Q: A histidine on one helix of the target lies against an arginine of an antibody Fv. The target is a four-helix bundle copper-binding protein from Chryseosolibacter histidini.

Its sequence is: MTETSKLASHRELQQKLIDCSLTCEDCETACLNEDNITLMARCIELTRDCADICLQAARLLQRQSEIAEDYMLVCEKMCRMCAEECHKHNQEHCKHCASVCEACADACHTMM

The starting Fv is: VH: EVQLQQSGPELVQPGASVKISCKTSGYSFTRGDMHWVKQSHGKSLEWIGGIQTSKGKISYKQSFKDKATLTVDKSSSTAYMELNSLTSEDSAVYYCATATGGYWGQGTLVTVSA VL: DILLTQSPAILSVSPGERVSFSCRASQSVRSALHWFQQRINGSPRLLIEYADIQQSGIPSRFSGSGSGTDFTLTINSVESEDIADYYCQQRLKLPYTFGSGTKLEIK

Computed backbone of the complex, before any changes:
């Protein structure tokens, strides 16, 4: 009962985490195809890390891991850093990535 | 499936108080925040405040801090807003809404007649 | 408080036309800008959150864009059911605030 309730309440967060992970992968790939990769280097680094961390967070929630709540703190921080970097760029893939990371960071924060 | 059902319209005299209820169904009440919004006739929406259903933390817009009182009853999955010392300026439709604004109540009309 | 200025106050368009709603914030809200539709006698309905994330169940003709202080809601082919008031909202800083709204009319 309580475990089923927890799973139901995490479904929206889990979807946001997966969307954020995939969006960050898309953004990293798009950045690597830019003419000036050097200008995109920090965005590439952060989107790569954010994609990994968000996917792992979704897995931990699915398992009902004891450390899932603590991991959400790491995930929120990563999403905020990624969004801040993506906001510095005018490319559409960066703008969208920033929006998705902000939404994900807020969702991670609300869980706690 | 998610539904926020508000209490019915209120016609009250100046100086009175009113307590509006917002009952949730199909949504985990303990996971989310509940927010309240005022809409005067022909005007925009105005955020009143919000209450965390889990921890009970309350935030008010400063202009509503002495006007509105937000509470929750976890056992009935119901949020409440009490408005005190009513004046004609308090006549409006009042909504409850989830924090994201994804779900809204149907609105409660409060009319303060002199 | 962060002021949201919506313009114009009224948009009149023909069915099938593309329409854009403007929302300008008095200071940066990054991407924490959300769009609502309110039909006559109805409750607000969330269309777009975080500038460009379309909500489930919202027709694909609705899209959002922008960041910082300038935001746009677009309907790429207006339908008669889109007659409503449209509001932007910021949720970056308390108190949360709404714009004054733009009324969409069909000619």

How are candidates judged?

A: Each is compared with the template, the best design so far. Structures and binding outcomes are all computed, not measured. Numbering is sequential along each chain. HC and LC mark the binder's heavy and light chains, and unmarked residues are the target's.

Q: Take asparagine in place of both HC Ser28 and HC Thr100, glycine in place of LC Arg30, and proline in place of LC Asp52. HC Ser28 grazes Ser9, HC Thr100 has no stable partner, LC Arg30 meets His87 and pairs with Glu102, and LC Asp52 hydrogen-bonds to His96. Predicted binding: up, down or flat?

A: Far down, with no reliable pose. Glycine cannot form the salt bridge, which may contribute, but the edits are not separated.

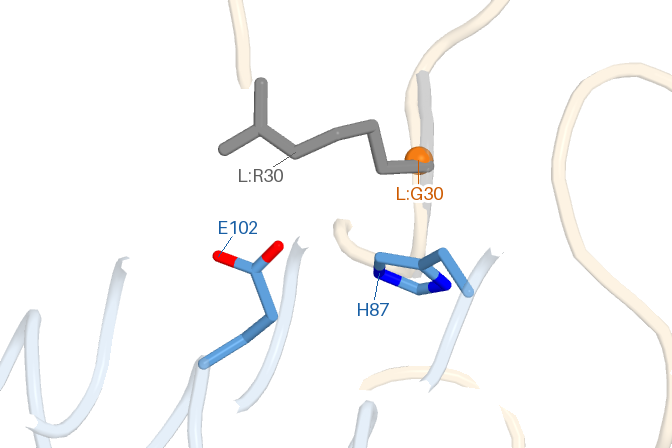
Glycine in place of LC Arg30, overlaid on the template's pose near His87 and Glu102, with the old side chain gray, the new residue orange and the target blue. Dashes in these pictures mark polar contacts in a single prediction; some don't hold up in repeat predictions, and the text doesn't count them.

Q: Is it true that threonine in place of LC Ser31, which rests against Ser99, leaves predicted binding unaffected?

A: No, it drops sharply, and the placement becomes uncertain. Threonine adds only a methyl group, and the contacts do not explain the loss.

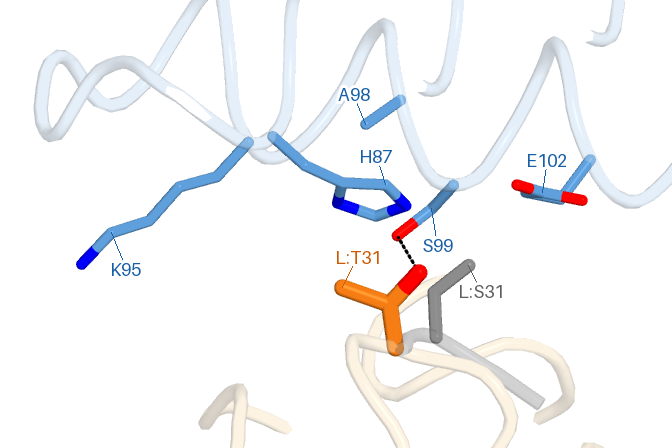
Threonine in place of LC Ser31, near His87, Ser99 and Glu102.

Q: Suppose glutamate stands in place of both LC Ser31 and LC Asp52, and arginine in place of LC Tyr50. The first two touch Ser99 and His96 respectively. The tyrosine lies along Ser99, Glu102, Ala103 and Asp106, hydrogen-bonding to Asp106 and, by a backbone bond, to Ser99. Is the predicted binder poorer?

A: Yes, much poorer, with no dependable pose. Arginine's charge might suit this acidic stretch, but it probably cannot reproduce the ring's fit. The glutamates could also contribute.

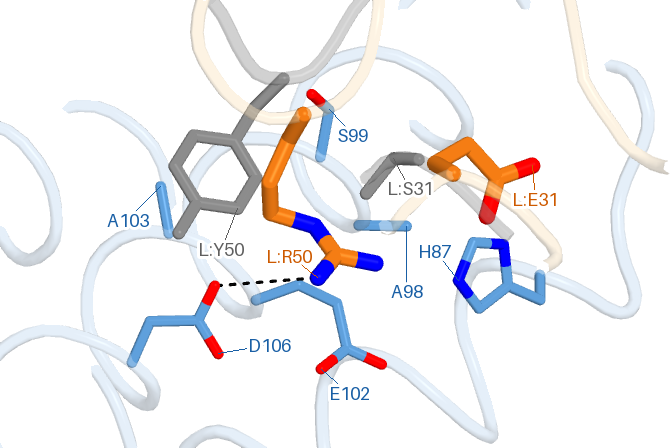
Arginine in place of LC Tyr50 and glutamate in place of LC Ser31, near Ser99, Glu102 and Asp106.

Q: Now combine glycine in place of LC Arg30, threonine in place of LC Ser31, proline in place of LC Asp52 and leucine in place of LC Ile53. The old residues touch His87 and Glu102, Ser99, His96, and Val100, respectively. Which way does predicted binding move?

A: Steeply down, without a settled pose. The Glu102 salt bridge is again removed, one possible cause among several.

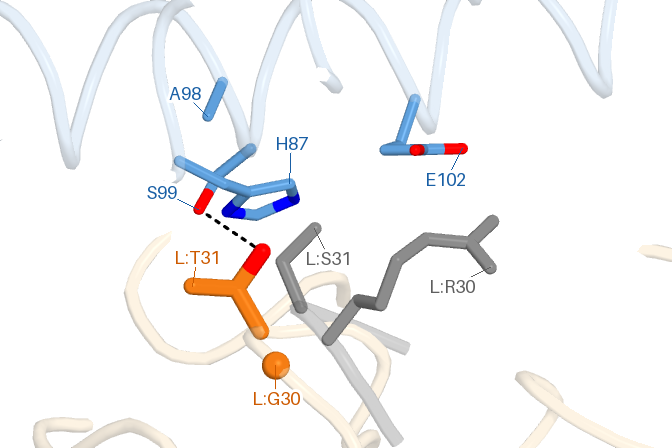
Threonine in place of LC Ser31 and glycine in place of LC Arg30, near His87, Ser99 and Glu102.

Q: Consider glutamate in place of HC Asp33, which has no regular partner, threonine in place of LC Ser31, beside Ser99, and proline in place of LC Asp52, bonded to His96. Is predicted binding unaffected?

A: No, it rises, and this becomes the template. The pose shifts. LC Thr31 meets His87 and hydrogen-bonds to Ser99, LC Pro52 skims His96 and Ser99, and HC Glu33 stays unengaged. LC Arg30 gains a salt bridge to Glu84, and HC Arg31 hydrogen-bonds to Cys108 and His109. Threonine alone scores badly, so the benefit seems to depend on the combination.

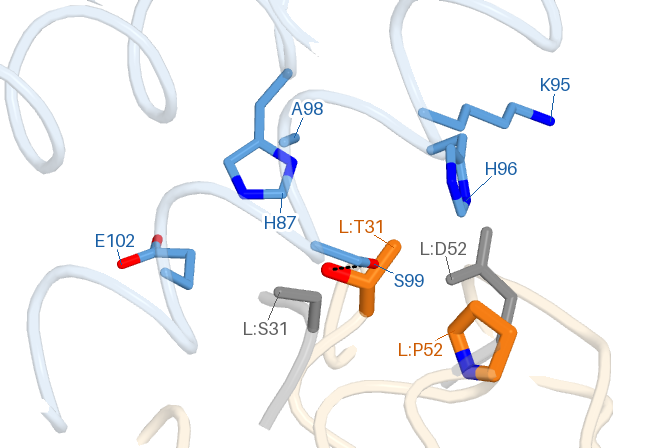
Threonine in place of LC Ser31 and proline in place of LC Asp52, near His87, His96 and Ser99.

Q: Suppose isoleucine stands in place of HC Tyr27, HC Ser28 and LC Glu49, and methionine in place of LC Tyr50. The HC pair touch Thr110 and, faintly, Met112. LC Glu49 pairs with Lys16 and meets Ala103, and LC Tyr50 spans Ser99 to Asp106. Is this a poorer binder in the model?

A: Yes, far poorer, with no credible placement. These greasy side chains can make neither the Lys16 salt bridge nor the Asp106 hydrogen bond, a plausible cost.

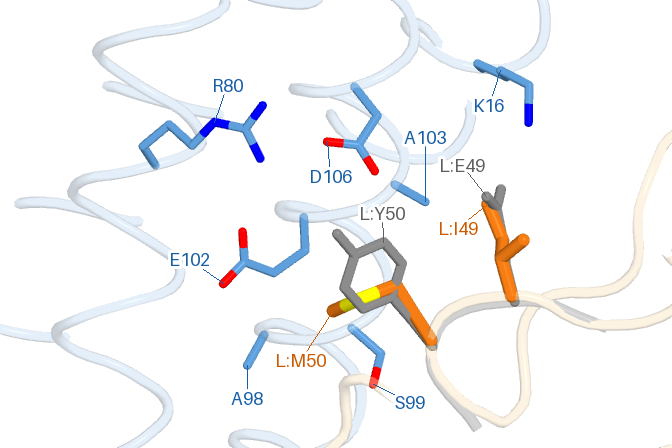
Methionine in place of LC Tyr50 and isoleucine in place of LC Glu49, overlaid on the template's pose near Lys16 and Asp106.

Q: Take lysine in place of LC Arg30, and leucine in place of both LC Ile53 and LC Gln54. The arginine engages Glu84 and His87, the isoleucine Ser99 and Val100, and the glutamine nothing consistently. Is predicted binding up, down or flat?

A: Far down, and the pose is unresolved. Lysine keeps the charge but lacks arginine's flat, forked tip, which may matter, though the leucines cannot be excluded.

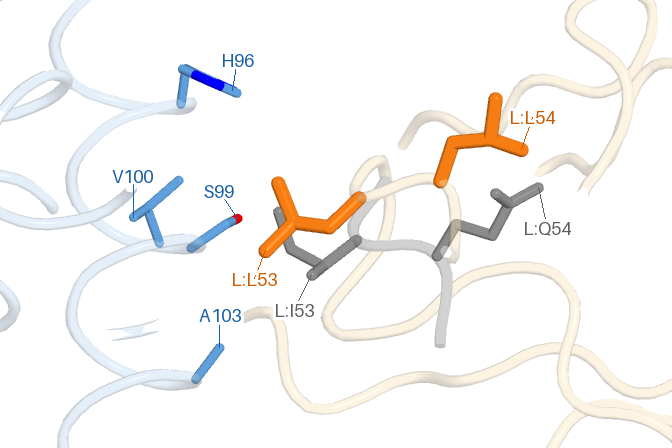
Leucine in place of LC Ile53 and LC Gln54, near His96, Ser99 and Val100.

Q: Consider lysine in place of HC Ser28, phenylalanine in place of HC Ala99, arginine in place of HC Tyr103 and leucine in place of LC Ile53. The serine brushes Met112, the alanine is unengaged, the tyrosine grazes Glu12, and the isoleucine meets Ser99 and Val100. Does predicted binding stay put?

A: No, it rises, giving a new template. HC Lys28 pairs with Glu69 and leans on Met112, while HC Phe99 covers Asp106 and Thr110. HC Arg103 and LC Leu53 keep their predecessors' contacts. HC Arg31 leaves Cys108 and His109 for Glu69, and HC Glu33 now hydrogen-bonds to His109. The added charge pair and ring are likely contributors, though neither is isolated.

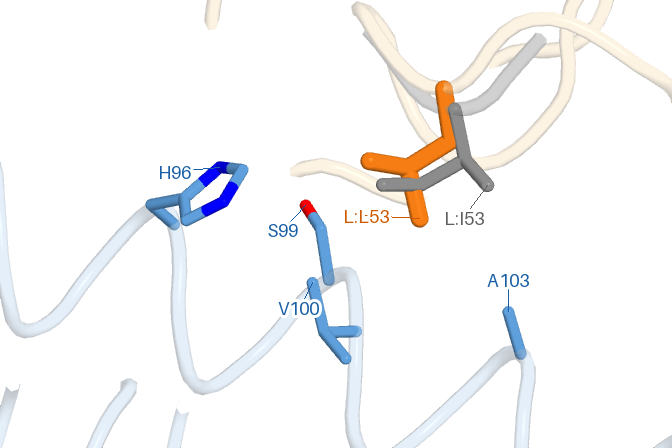
Leucine in place of LC Ile53, near Ser99, Val100 and Ala103.

Q: Suppose tyrosine stands in place of LC Arg30, which now pairs with both Glu84 and Glu102 and lies against His87. Does the predicted binder get poorer?

A: Yes, much poorer. The ring keeps His87, but the salt bridges vanish, and HC Glu33 loses His109. Packing alone apparently cannot replace a positive charge between these glutamates.

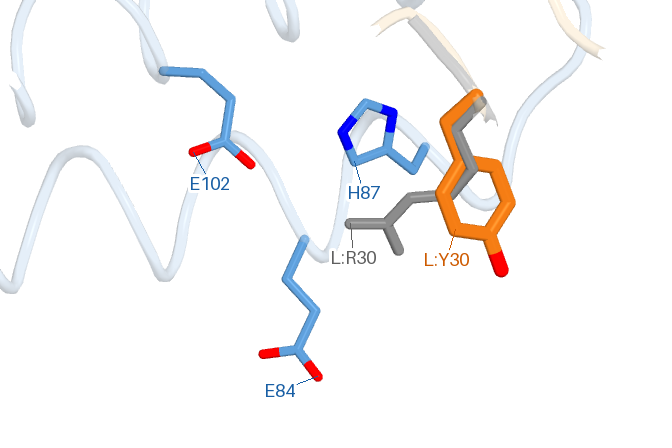
Tyrosine in place of LC Arg30, near Glu84, His87 and Glu102.

Q: What about leucine in place of LC Tyr50, which lies along the helix and bonds to Ser99 and Asp106: predicted binding up, down or flat?

A: Sharply down, with no trustworthy pose. This single edit suggests the position needs the broad ring, its hydroxyl, or both.

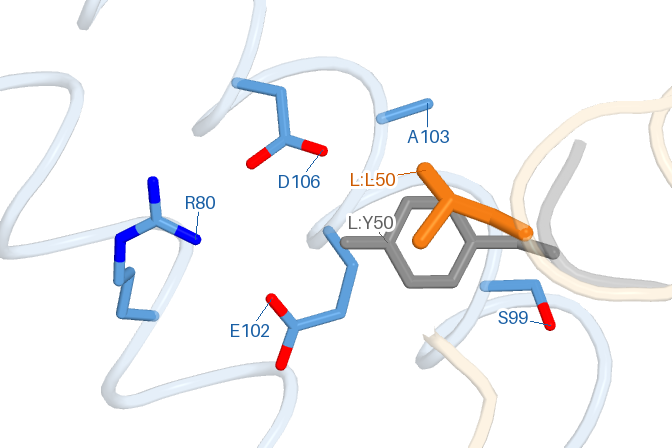
Leucine in place of LC Tyr50, near Ser99, Glu102, Ala103 and Asp106.

Q: Take valine in place of HC Tyr27, methionine in place of LC Tyr50 and aspartate in place of LC Ser56. The first grazes Met1, the second spans Ser99 to Asp106, and the third has no lasting contact. Is it true that predicted binding is unaffected?

A: No, it falls heavily, and the placement is unclear. Losing LC Tyr50 is the likeliest cause, given the result with leucine alone.

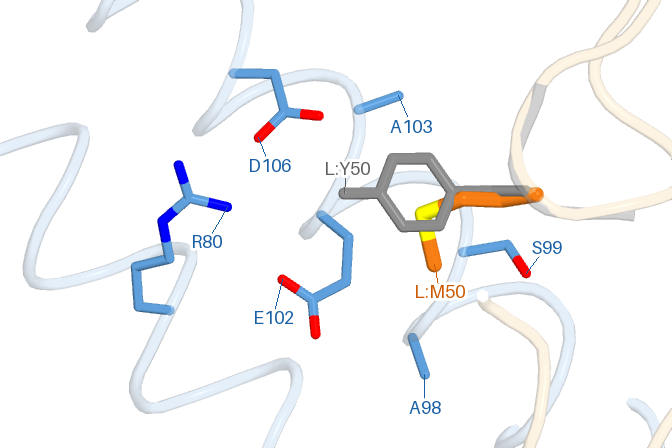
Methionine in place of LC Tyr50, overlaid on the template's pose near Ser99, Glu102 and Asp106.

Q: Suppose leucine stands in place of HC Thr30, serine in place of both LC Thr31 and LC Pro52, and isoleucine in place of LC Leu53. HC Thr30 skims Glu69, LC Thr31 holds His87 and Ser99, LC Pro52 skims Ser99, and LC Leu53 meets Ser99 and Val100. Is the modelled binder poorer?

A: Yes, by a wide margin, with no firm pose. Serine lacks threonine's methyl and proline's rigidity, which might loosen the fit around Ser99, but no edit is singled out.

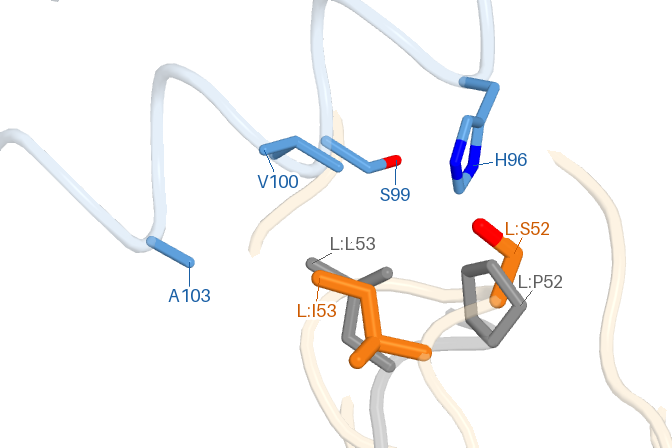
Isoleucine in place of LC Leu53 and serine in place of LC Pro52, near Ser99 and Val100.

Q: Consider histidine in place of HC Tyr27, proline in place of HC Thr100 and glutamine in place of LC Arg91. The tyrosine brushes Met1, the threonine rests on Asp106, and the arginine forms a salt bridge with Asp106. Where does predicted binding go?

A: Far down, with no convincing pose. Glutamine removes a countercharge for Asp106 and proline may bend the neighbouring loop, so either could be responsible.

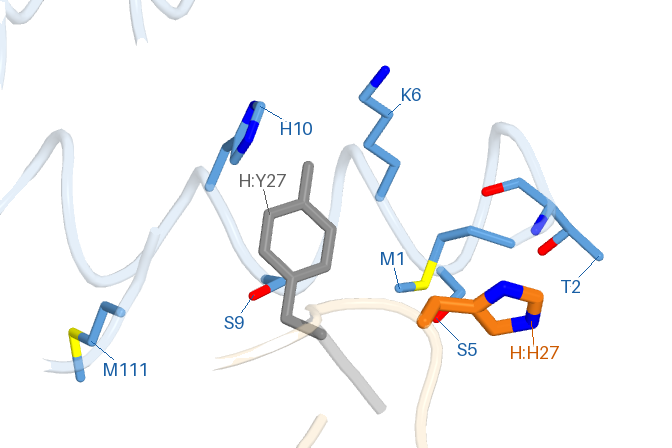
Histidine in place of HC Tyr27, overlaid on the template's pose near Met1, Ser5 and Ser9.

Q: Take asparagine in place of HC Lys28, aspartate in place of HC Glu33 and lysine in place of LC Arg30. The old residues engage Glu69 and Met112, His109, and Glu84, His87 and Glu102, respectively. Is predicted binding unchanged?

A: No, it drops greatly. In a shifted pose, HC Asn28 meets Ser9, HC Asp33 meets Thr110, and LC Lys30 keeps only His87. HC Phe99 loses Asp106 and Thr110. New hydrogen bonds to the target's backbone at His109 and Met112 seem not to repay the lost salt bridges and packing.

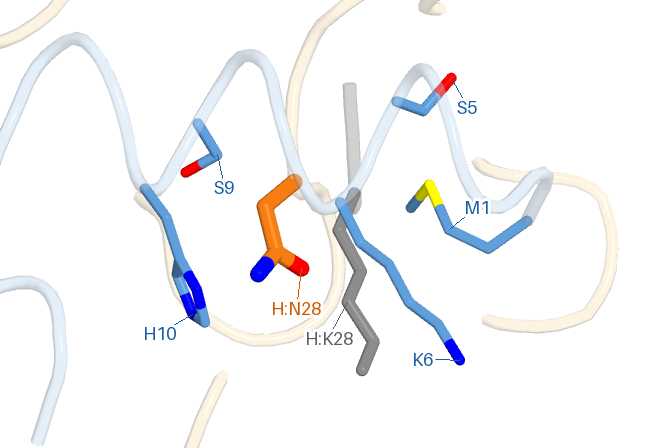
Asparagine in place of HC Lys28, with the template overlaid on the new pose near Ser5 and Ser9.

Q: Suppose histidine stands in place of both HC Glu33 and LC Arg91, isoleucine in place of LC Glu49 and methionine in place of LC Tyr50. HC Glu33 bonds to His109, LC Glu49 to Lys16, and the other two to Asp106. Is the predicted binder poorer?

A: Yes, much poorer, and it cannot be placed reliably. Several polar links go at once, probably compounding the loss of the tyrosine.

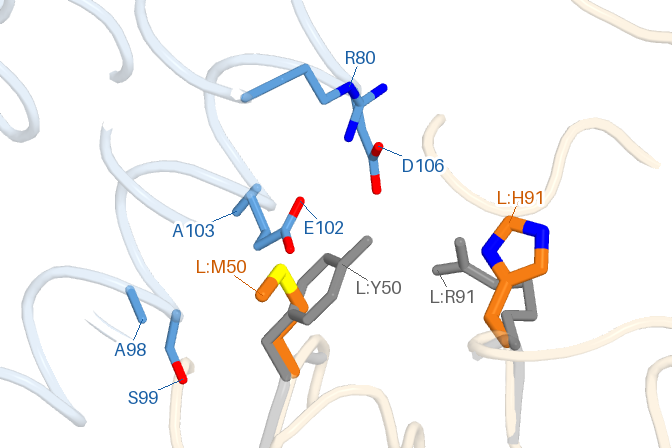
Methionine in place of LC Tyr50 and histidine in place of LC Arg91, overlaid on the template's pose near Glu102 and Asp106.

Q: With tryptophan in place of LC Tyr96, which makes no consistent target contact, is predicted binding up, down or flat?

A: Up, and this becomes the template. The tryptophan has no steady target partner either, but HC Phe99 now also reaches His109. The larger ring may act indirectly, by supporting the heavy-chain loop.

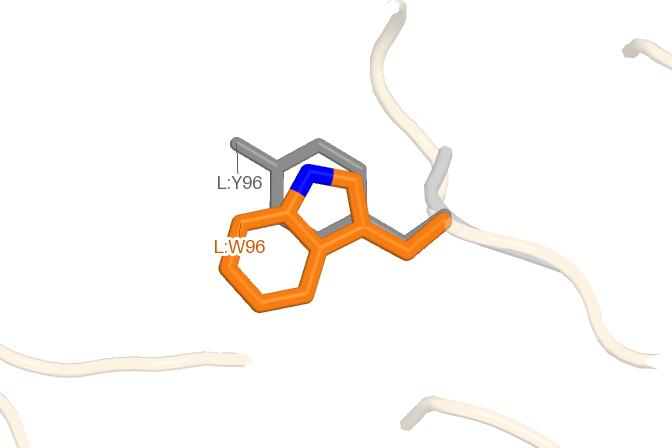
Tryptophan in place of LC Tyr96, with no target residue close enough to be drawn.

Q: Consider serine in place of HC Lys28, leucine in place of LC Tyr50 and asparagine in place of LC Pro52. The lysine holds Glu69 and Met112, the tyrosine spans Ser99 to Asp106, and the proline skims Ser99. Is it true that predicted binding is unaffected?

A: No, it falls steeply, with no stable placement. The leucine is already costly alone, and losing the Glu69 salt bridge may add to that.

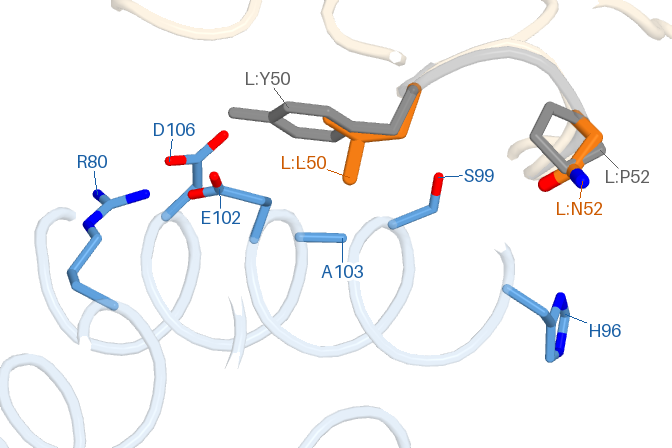
Leucine in place of LC Tyr50 and asparagine in place of LC Pro52, overlaid on the template's pose near His96, Ser99 and Asp106.

Q: Which design is best overall?

A: The tryptophan candidate, predicted to bind far better than the start, with a confidently modelled interface. It carries HC Lys28, HC Glu33, HC Phe99 and HC Arg103, with LC Thr31, LC Pro52, LC Leu53 and LC Trp96.

Its sequence is: VH: EVQLQQSGPELVQPGASVKISCKTSGYKFTRGEMHWVKQSHGKSLEWIGGIQTSKGKISYKQSFKDKATLTVDKSSSTAYMELNSLTSEDSAVYYCATFTGGRWGQGTLVTVSA VL: DILLTQSPAILSVSPGERVSFSCRASQSVRTALHWFQQRINGSPRLLIEYAPLQQSGIPSRFSGSGSGTDFTLTINSVESEDIADYYCQQRLKLPWTFGSGTKLEIK

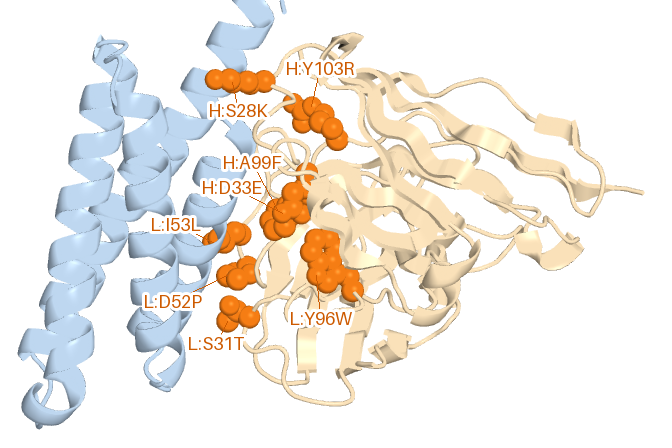
The final complex, with the target pale blue, the binder pale orange and side chains that differ from the start as orange spheres.

Q: What does this target want from a binder?

A: The predictions favor tyrosine at LC 50, lying along the helix from Ser99 to Asp106, and arginine at LC 30, between Glu84 and Glu102. Single edits support both. With less direct evidence, they favor complementary charges around these: LC Arg91 for Asp106, LC Glu49 for Lys16, and HC Lys28 and HC Arg31 for Glu69.

They also favor an aromatic ring at HC 99 over Asp106, His109 and Thr110, a glutamate at HC 33 reaching His109, and tryptophan at LC 96, away from the target. LC Thr31 suits His87 and Ser99 only alongside other edits, and LC 53 offers a branched nonpolar side chain to Val100. The predictions argue against aliphatic replacements for LC Tyr50, against giving up salt bridges for packing, and against assuming that a conservative swap is harmless.